The nanobody discussed here covered a largely hydrophobic patch of strands and loops on the ecdysteroid-regulated 16 kDa protein of swallowtail butterflies (Papilionidae). Nothing was tested at the bench, so all structures and binding effects were model predictions.

Target: MVEIRPCKKLPCKLKKGTEQFITIEFTPDTDFHDIKNKVSANVFGVNVPFIGVDGNSICSKVFTESDEKAECPLKAGTKYLYKDSFPILSFYPTIAVQVRWALQSSEKEFICFEVPAKIIQ

Starting nanobody: QVQLVESGGGLVQAGGSLRLSCAASGYEDEDVSMGWFRQAPGKEREGVAAMFDDKNSVLYADSVKGRFTISRDKGKNTVYLQMDSLKPEDTATYYCAAQSEESIFGVPDQWGQGTQVTVSS

Numbering runs sequentially along each chain, without an antibody scheme, and residues are the binder's unless assigned to the target. At the start, Ser33, Phe37, Ala50, Phe52, Gln99 and Pro108 surrounded target Phe44.

## Ala98 to Ile

Ala98 to Ile was predicted to bind about as well as the starting design, which remained the running best. Both side chains at this CDR3 position only grazed target Phe44, so the extra carbons added no useful contact.

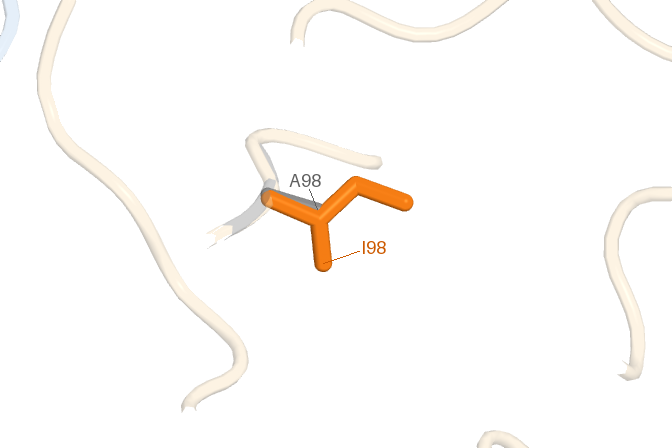
Ala98 to Ile, with no target residue near enough to draw; close-ups show old side chains in gray, new ones in orange and target residues in blue. Dashes in these pictures mark polar contacts in a single prediction; only those that persist from model to model count as bonds in the text.

## Asp53 to Tyr

Set against the running best, the Asp53 to Tyr variant showed inferior predicted binding. Asp53, in CDR2, had only brushed target Thr94, and the variant could not be placed reliably, leaving the loss unexplained.

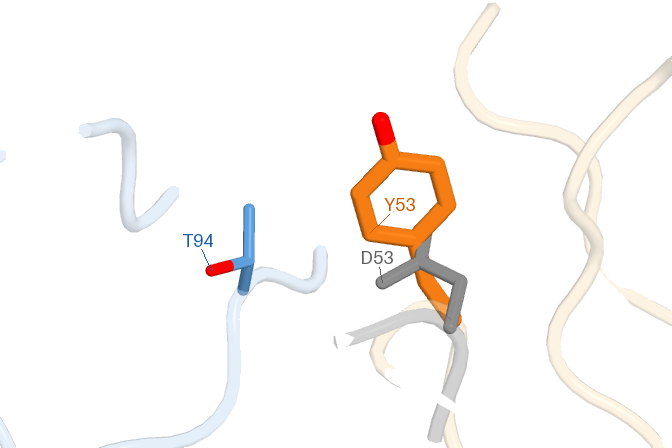
Asp53 to Tyr, with target Thr94.

## Asp54 to Arg, Ser57 to Ala, Leu59 to Ser

With Asp54 to Arg, Ser57 to Ala and Leu59 to Ser in CDR2, binding was expected to be poorer. Asp54 and Ser57 had made little or no contact, whereas Leu59 had rested against target Val43, Val46 and Val48. A small polar serine would cover those valines badly, but no dependable pose emerged and the mutations were not separated.

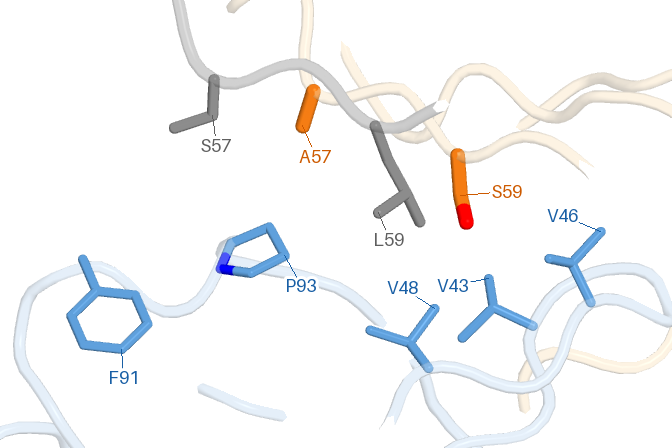
Leu59 to Ser and Ser57 to Ala, with target Val43, Val46, Val48, Phe91 and Pro93.

## Gly106 to Phe

The Gly106 to Phe variant's affinity was estimated to be far lower than that of the running best. Gly106, in CDR3, had formed a backbone-to-backbone hydrogen bond with target Ala96. The variant's placement was uncertain; a phenyl ring probably lacked room so close to the target strand.

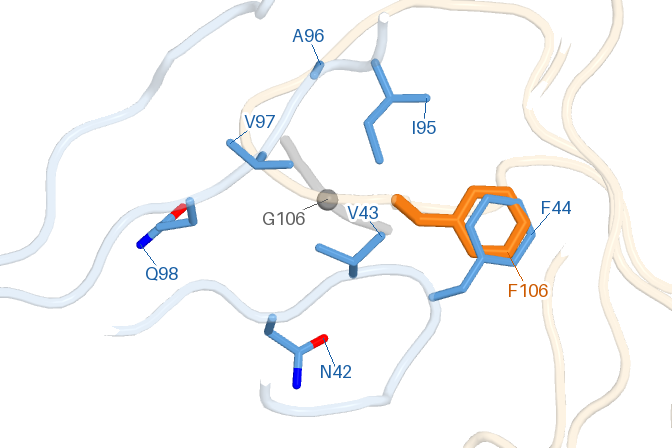
Gly106 to Phe, overlaid on the earlier pose, with nearby target residues including Phe44, Ala96 and Val97.

## Ser33 to Thr

For Ser33 to Thr, the predicted verdict was an improved binder, and it became the running best. In CDR1, serine had touched target Phe44, while threonine also reached target Ile95, plausibly through its added methyl. Elsewhere, Ala97 met target Phe44, Gln99 met target Ile95, and the Glu101 backbone hydrogen-bonded to target Lys118.

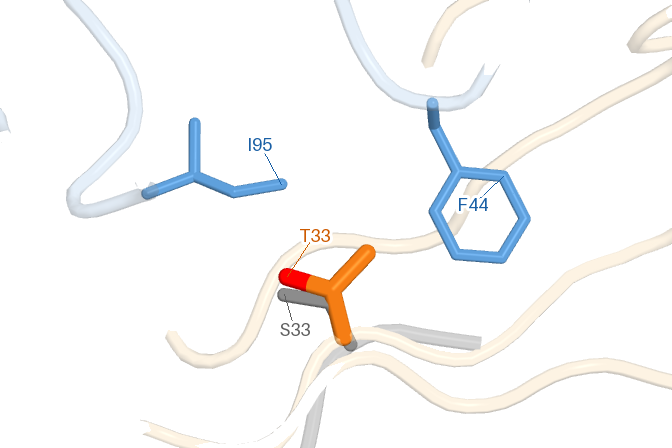
Ser33 to Thr, with target Phe44 and Ile95.

## Ile104 to Asp

Ile104 to Asp came out weaker than the running best in the prediction. This CDR3 isoleucine had lightly touched target Pro11 and Ala96. Aspartate found no steady partner, and the bond from Glu101 to target Lys118 disappeared, suggesting that the loop had shifted.

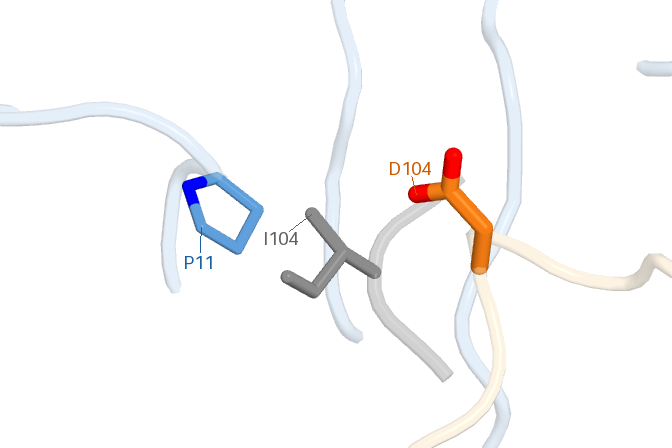
Ile104 to Asp, with target Pro11.

## Leu59 to Ala, Glu101 to Val, Ser103 to Asn

The variant combining Leu59 to Ala, Glu101 to Val and Ser103 to Asn was computed to be inferior to the running best. It gave no trustworthy pose. Shortening Leu59 may have uncovered the target's valines, though the CDR3 mutations could also have disturbed Glu101's bond to target Lys118 or Ser103's slight contact with target Ala96.

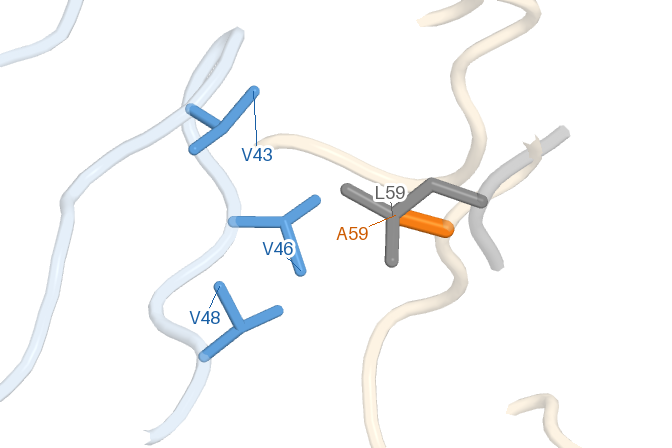
Leu59 to Ala, with target Val43, Val46 and Val48.

## Phe52 to Gly, Ser57 to Gly, Leu59 to Lys

With Phe52 to Gly, Ser57 to Gly and Leu59 to Lys, predicted binding was far poorer. Phe52 had lain against target Val43, Pro93 and Ile95, while Ser57 had merely skimmed target Phe91. Removing the ring and putting a charge by the valines likely spoiled CDR2's hydrophobic face, although no reliable pose was obtained and no mutation could be singled out.

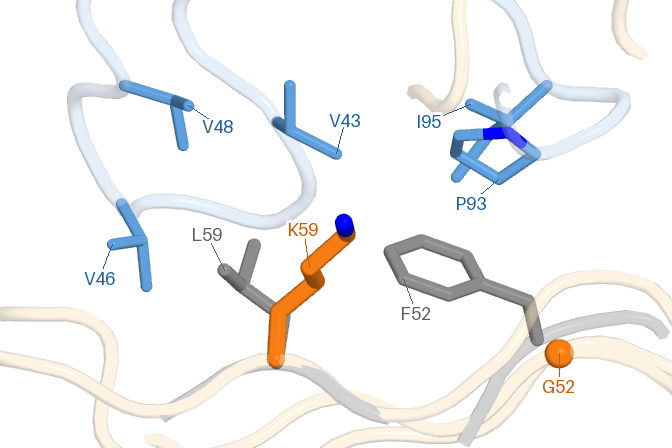
Leu59 to Lys and Phe52 to Gly, overlaid on the earlier pose, with target Val43, Val46, Val48, Pro93 and Ile95.

## Gln99 to Met

The Gln99 to Met variant's estimated affinity fell below that of the running best. Glutamine, in CDR3, had contacted target Phe44 and Ile95 and hydrogen-bonded to the backbone of target Ala96. Methionine kept only the Phe44 contact, and Thr33 lost target Ile95. A new backbone bond between Gly106 and target Phe44 apparently did not make up for this. Even hydrophobic patches expose backbone groups that favor a polar partner.

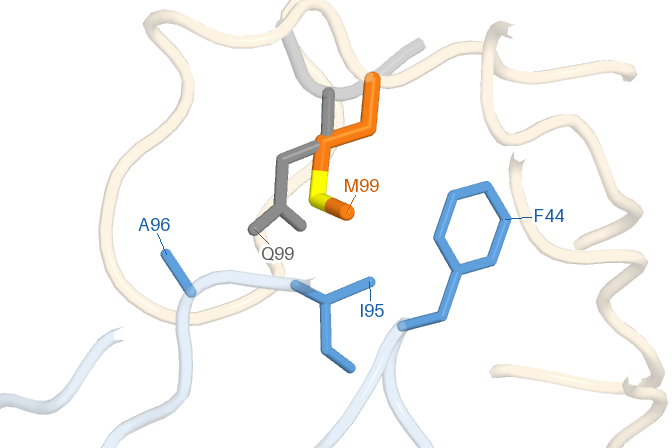
Gln99 to Met, with target Phe44, Ile95 and Ala96.

## Glu102 to Asp

Glu102 to Asp was judged an impaired binder by the model. Neither acid at this CDR3 position touched the target consistently, so the contacts offered no explanation.

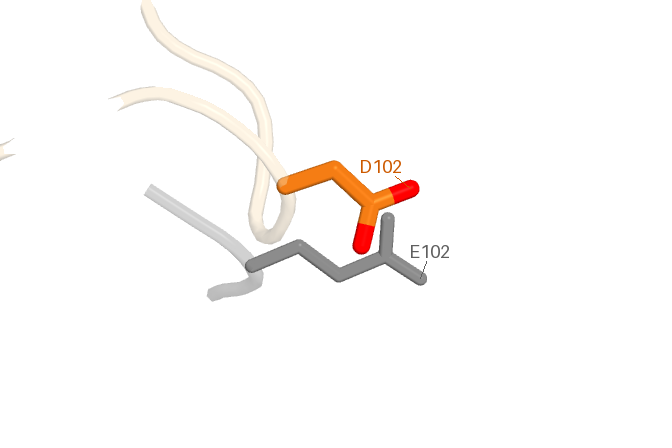
Glu102 to Asp, with no target residue near enough to draw.

## Thr33 to Ala, Gln99 to Arg, Gly106 to Phe

Thr33 to Ala, Gln99 to Arg and Gly106 to Phe together were predicted to bind far more weakly than the running best. The variant had no settled pose. It replaced both Thr33 and Gln99, which had contacted target Phe44 and Ile95, but Phe106 alone had already been very costly, so their share was unknown.

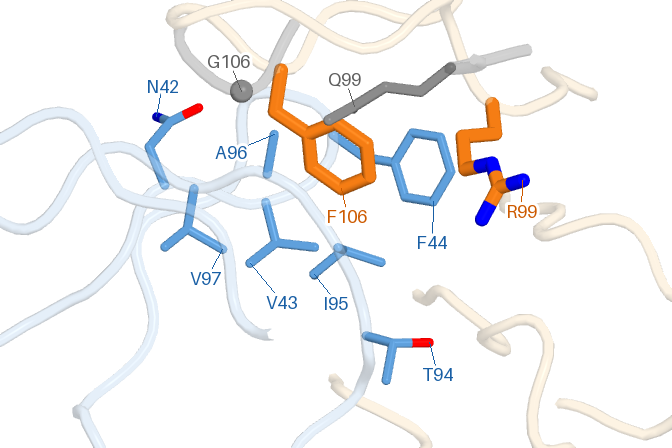
Gly106 to Phe and Gln99 to Arg, with nearby target residues including Phe44, Ile95 and Ala96.

## Pro108 to Leu

Compared with the running best, the Pro108 to Leu variant had greatly inferior modelled binding. Pro108 had sat against target Phe44, and the variant could not be positioned with confidence. Leucine is also hydrophobic, so proline's compact shape or its restraint on CDR3 probably mattered.

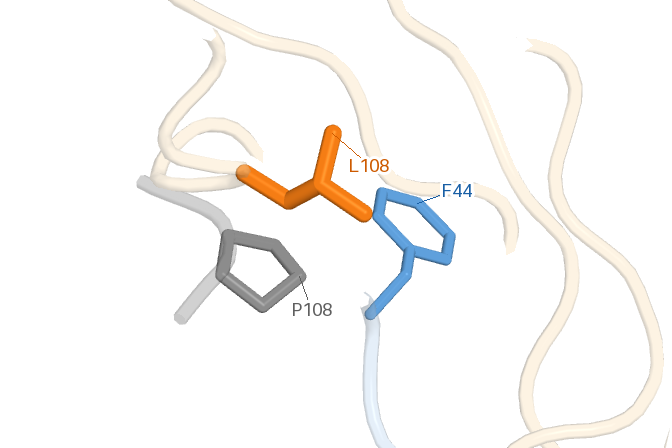
Pro108 to Leu, overlaid on the earlier pose, with target Phe44.

## Ala98 to Phe

With Ala98 to Phe, binding was expected to be poorer. Like alanine and isoleucine, phenylalanine hardly reached target Phe44. The contacts did not account for the drop, though the larger ring may have crowded the base of CDR3.

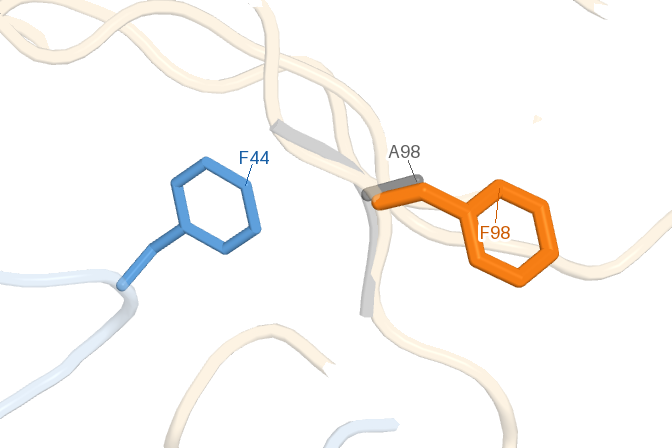
Ala98 to Phe, with target Phe44.

## Gly106 to Pro

The Gly106 to Pro variant's affinity was estimated to exceed that of the running best, which it replaced. By now glycine made only glancing contact with target Asn42, Phe44, Ala96 and Val97. Proline settled against target Val97 and Gln98, and the Ser103 backbone gained a hydrogen bond to target Lys118. Its small ring presumably fitted where phenylalanine had not, and may have stiffened the loop.

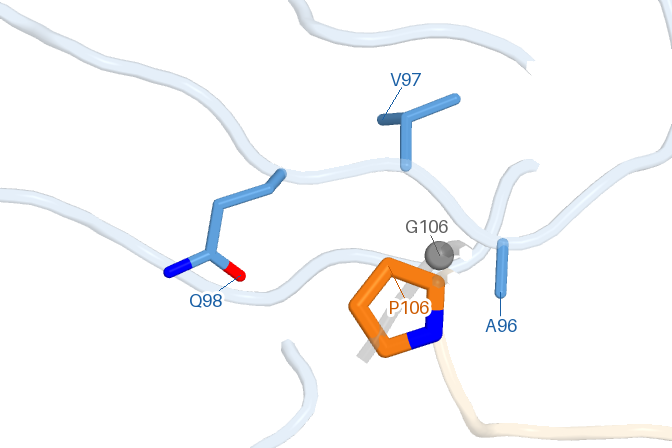
Gly106 to Pro, with target Ala96, Val97 and Gln98.

## Ala97 to Trp

For Ala97 to Trp, the computed verdict was a severely impaired binder. Ala97, at the start of CDR3, had directly contacted target Phe44. The variant gave no convincing pose; tryptophan probably occupied space that the target's ring needed.

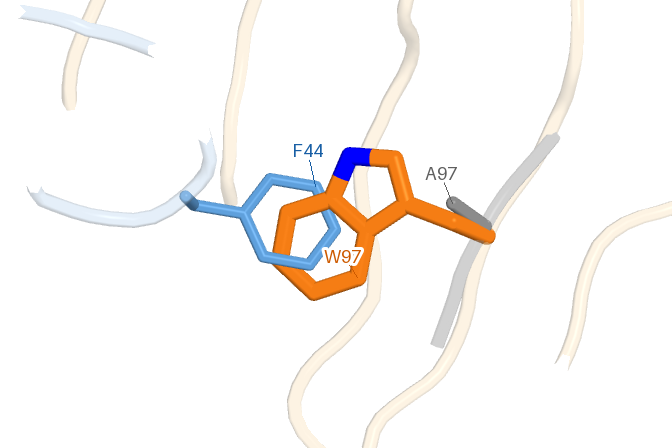
Ala97 to Trp, overlaid on the earlier pose, with target Phe44.

## Glu101 to Leu, Ile104 to Asp, Val107 to Glu

Glu101 to Leu, Ile104 to Asp and Val107 to Glu together were predicted to bind more strongly than the running best, and all were carried forward. Leu101 preserved the contact with target Thr94 and the backbone bond to target Lys118. Asp104 stayed against target Pro11 and added a salt bridge to that lysine, which the Glu102 backbone now also bonded. Position 107 had no steady contact before or after.

Asp104 alone had lowered predicted binding earlier, so its value seemingly depended on the surrounding loop, which now included Pro106. No single mutation could be credited.

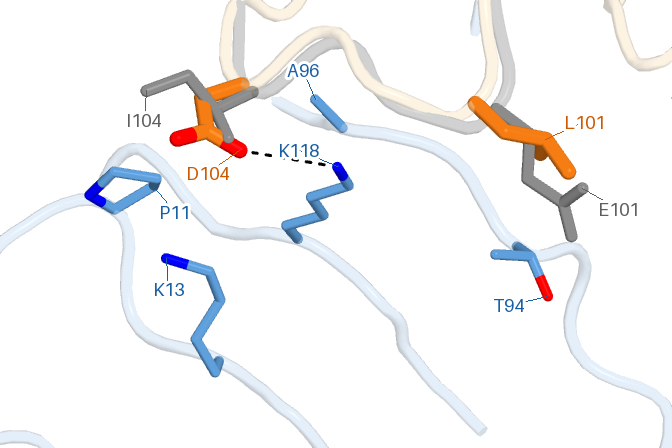
Ile104 to Asp and Glu101 to Leu, with target Pro11, Lys13, Thr94, Ala96 and Lys118.

## Phe52 to Met

Set against the running best, the Phe52 to Met variant showed far inferior predicted binding. Methionine retained target Val43 and Pro93 but lost target Ile95, suggesting that a flexible chain could not fill this site as a broad, flat ring did.

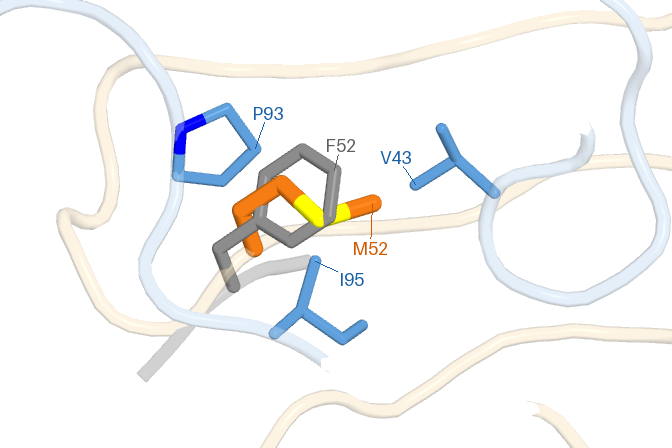
Phe52 to Met, with target Val43, Pro93 and Ile95.

## What the target wants

The best design carried Thr33, Leu101, Asp104, Pro106 and Glu107. It had a confidently modelled interface and far better predicted binding than the start.

Final nanobody: QVQLVESGGGLVQAGGSLRLSCAASGYEDEDVTMGWFRQAPGKEREGVAAMFDDKNSVLYADSVKGRFTISRDKGKNTVYLQMDSLKPEDTATYYCAAQSLESDFPEPDQWGQGTQVTVSS

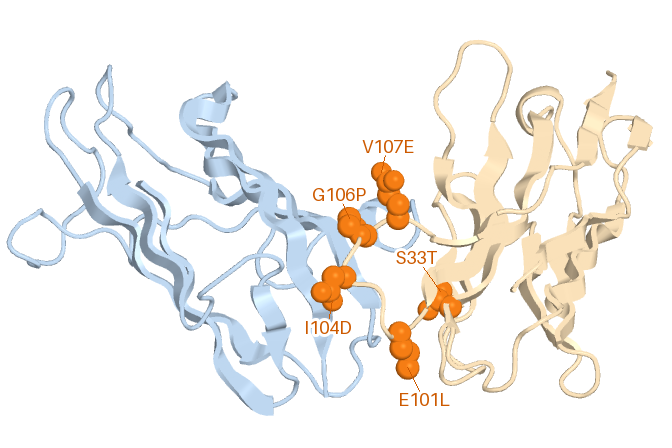
The final complex, with the target pale blue, the binder pale orange and side chains differing from the start as orange spheres.

The predictions favored a snug pocket for target Phe44, lined by Thr33, Phe37, Ala50, Gln99 and Pro108. Beside it, they favored an aromatic ring at 52 reaching target Ile95 and, less certainly, leucine at 59 over the target's valines. Along the target's strand, they preferred Gln99's hydrogen bond to Ala96 and a compact proline at 106. Target Lys118 was best met by the backbone of residues 101 to 103 plus Asp104, an acid favored only in the final loop context.

The predictions argued against large aromatics at 53, 97, 98 and 106, against shortening Glu102, and against swapping Phe52, Gln99 or Pro108 for a flexible hydrophobic side chain.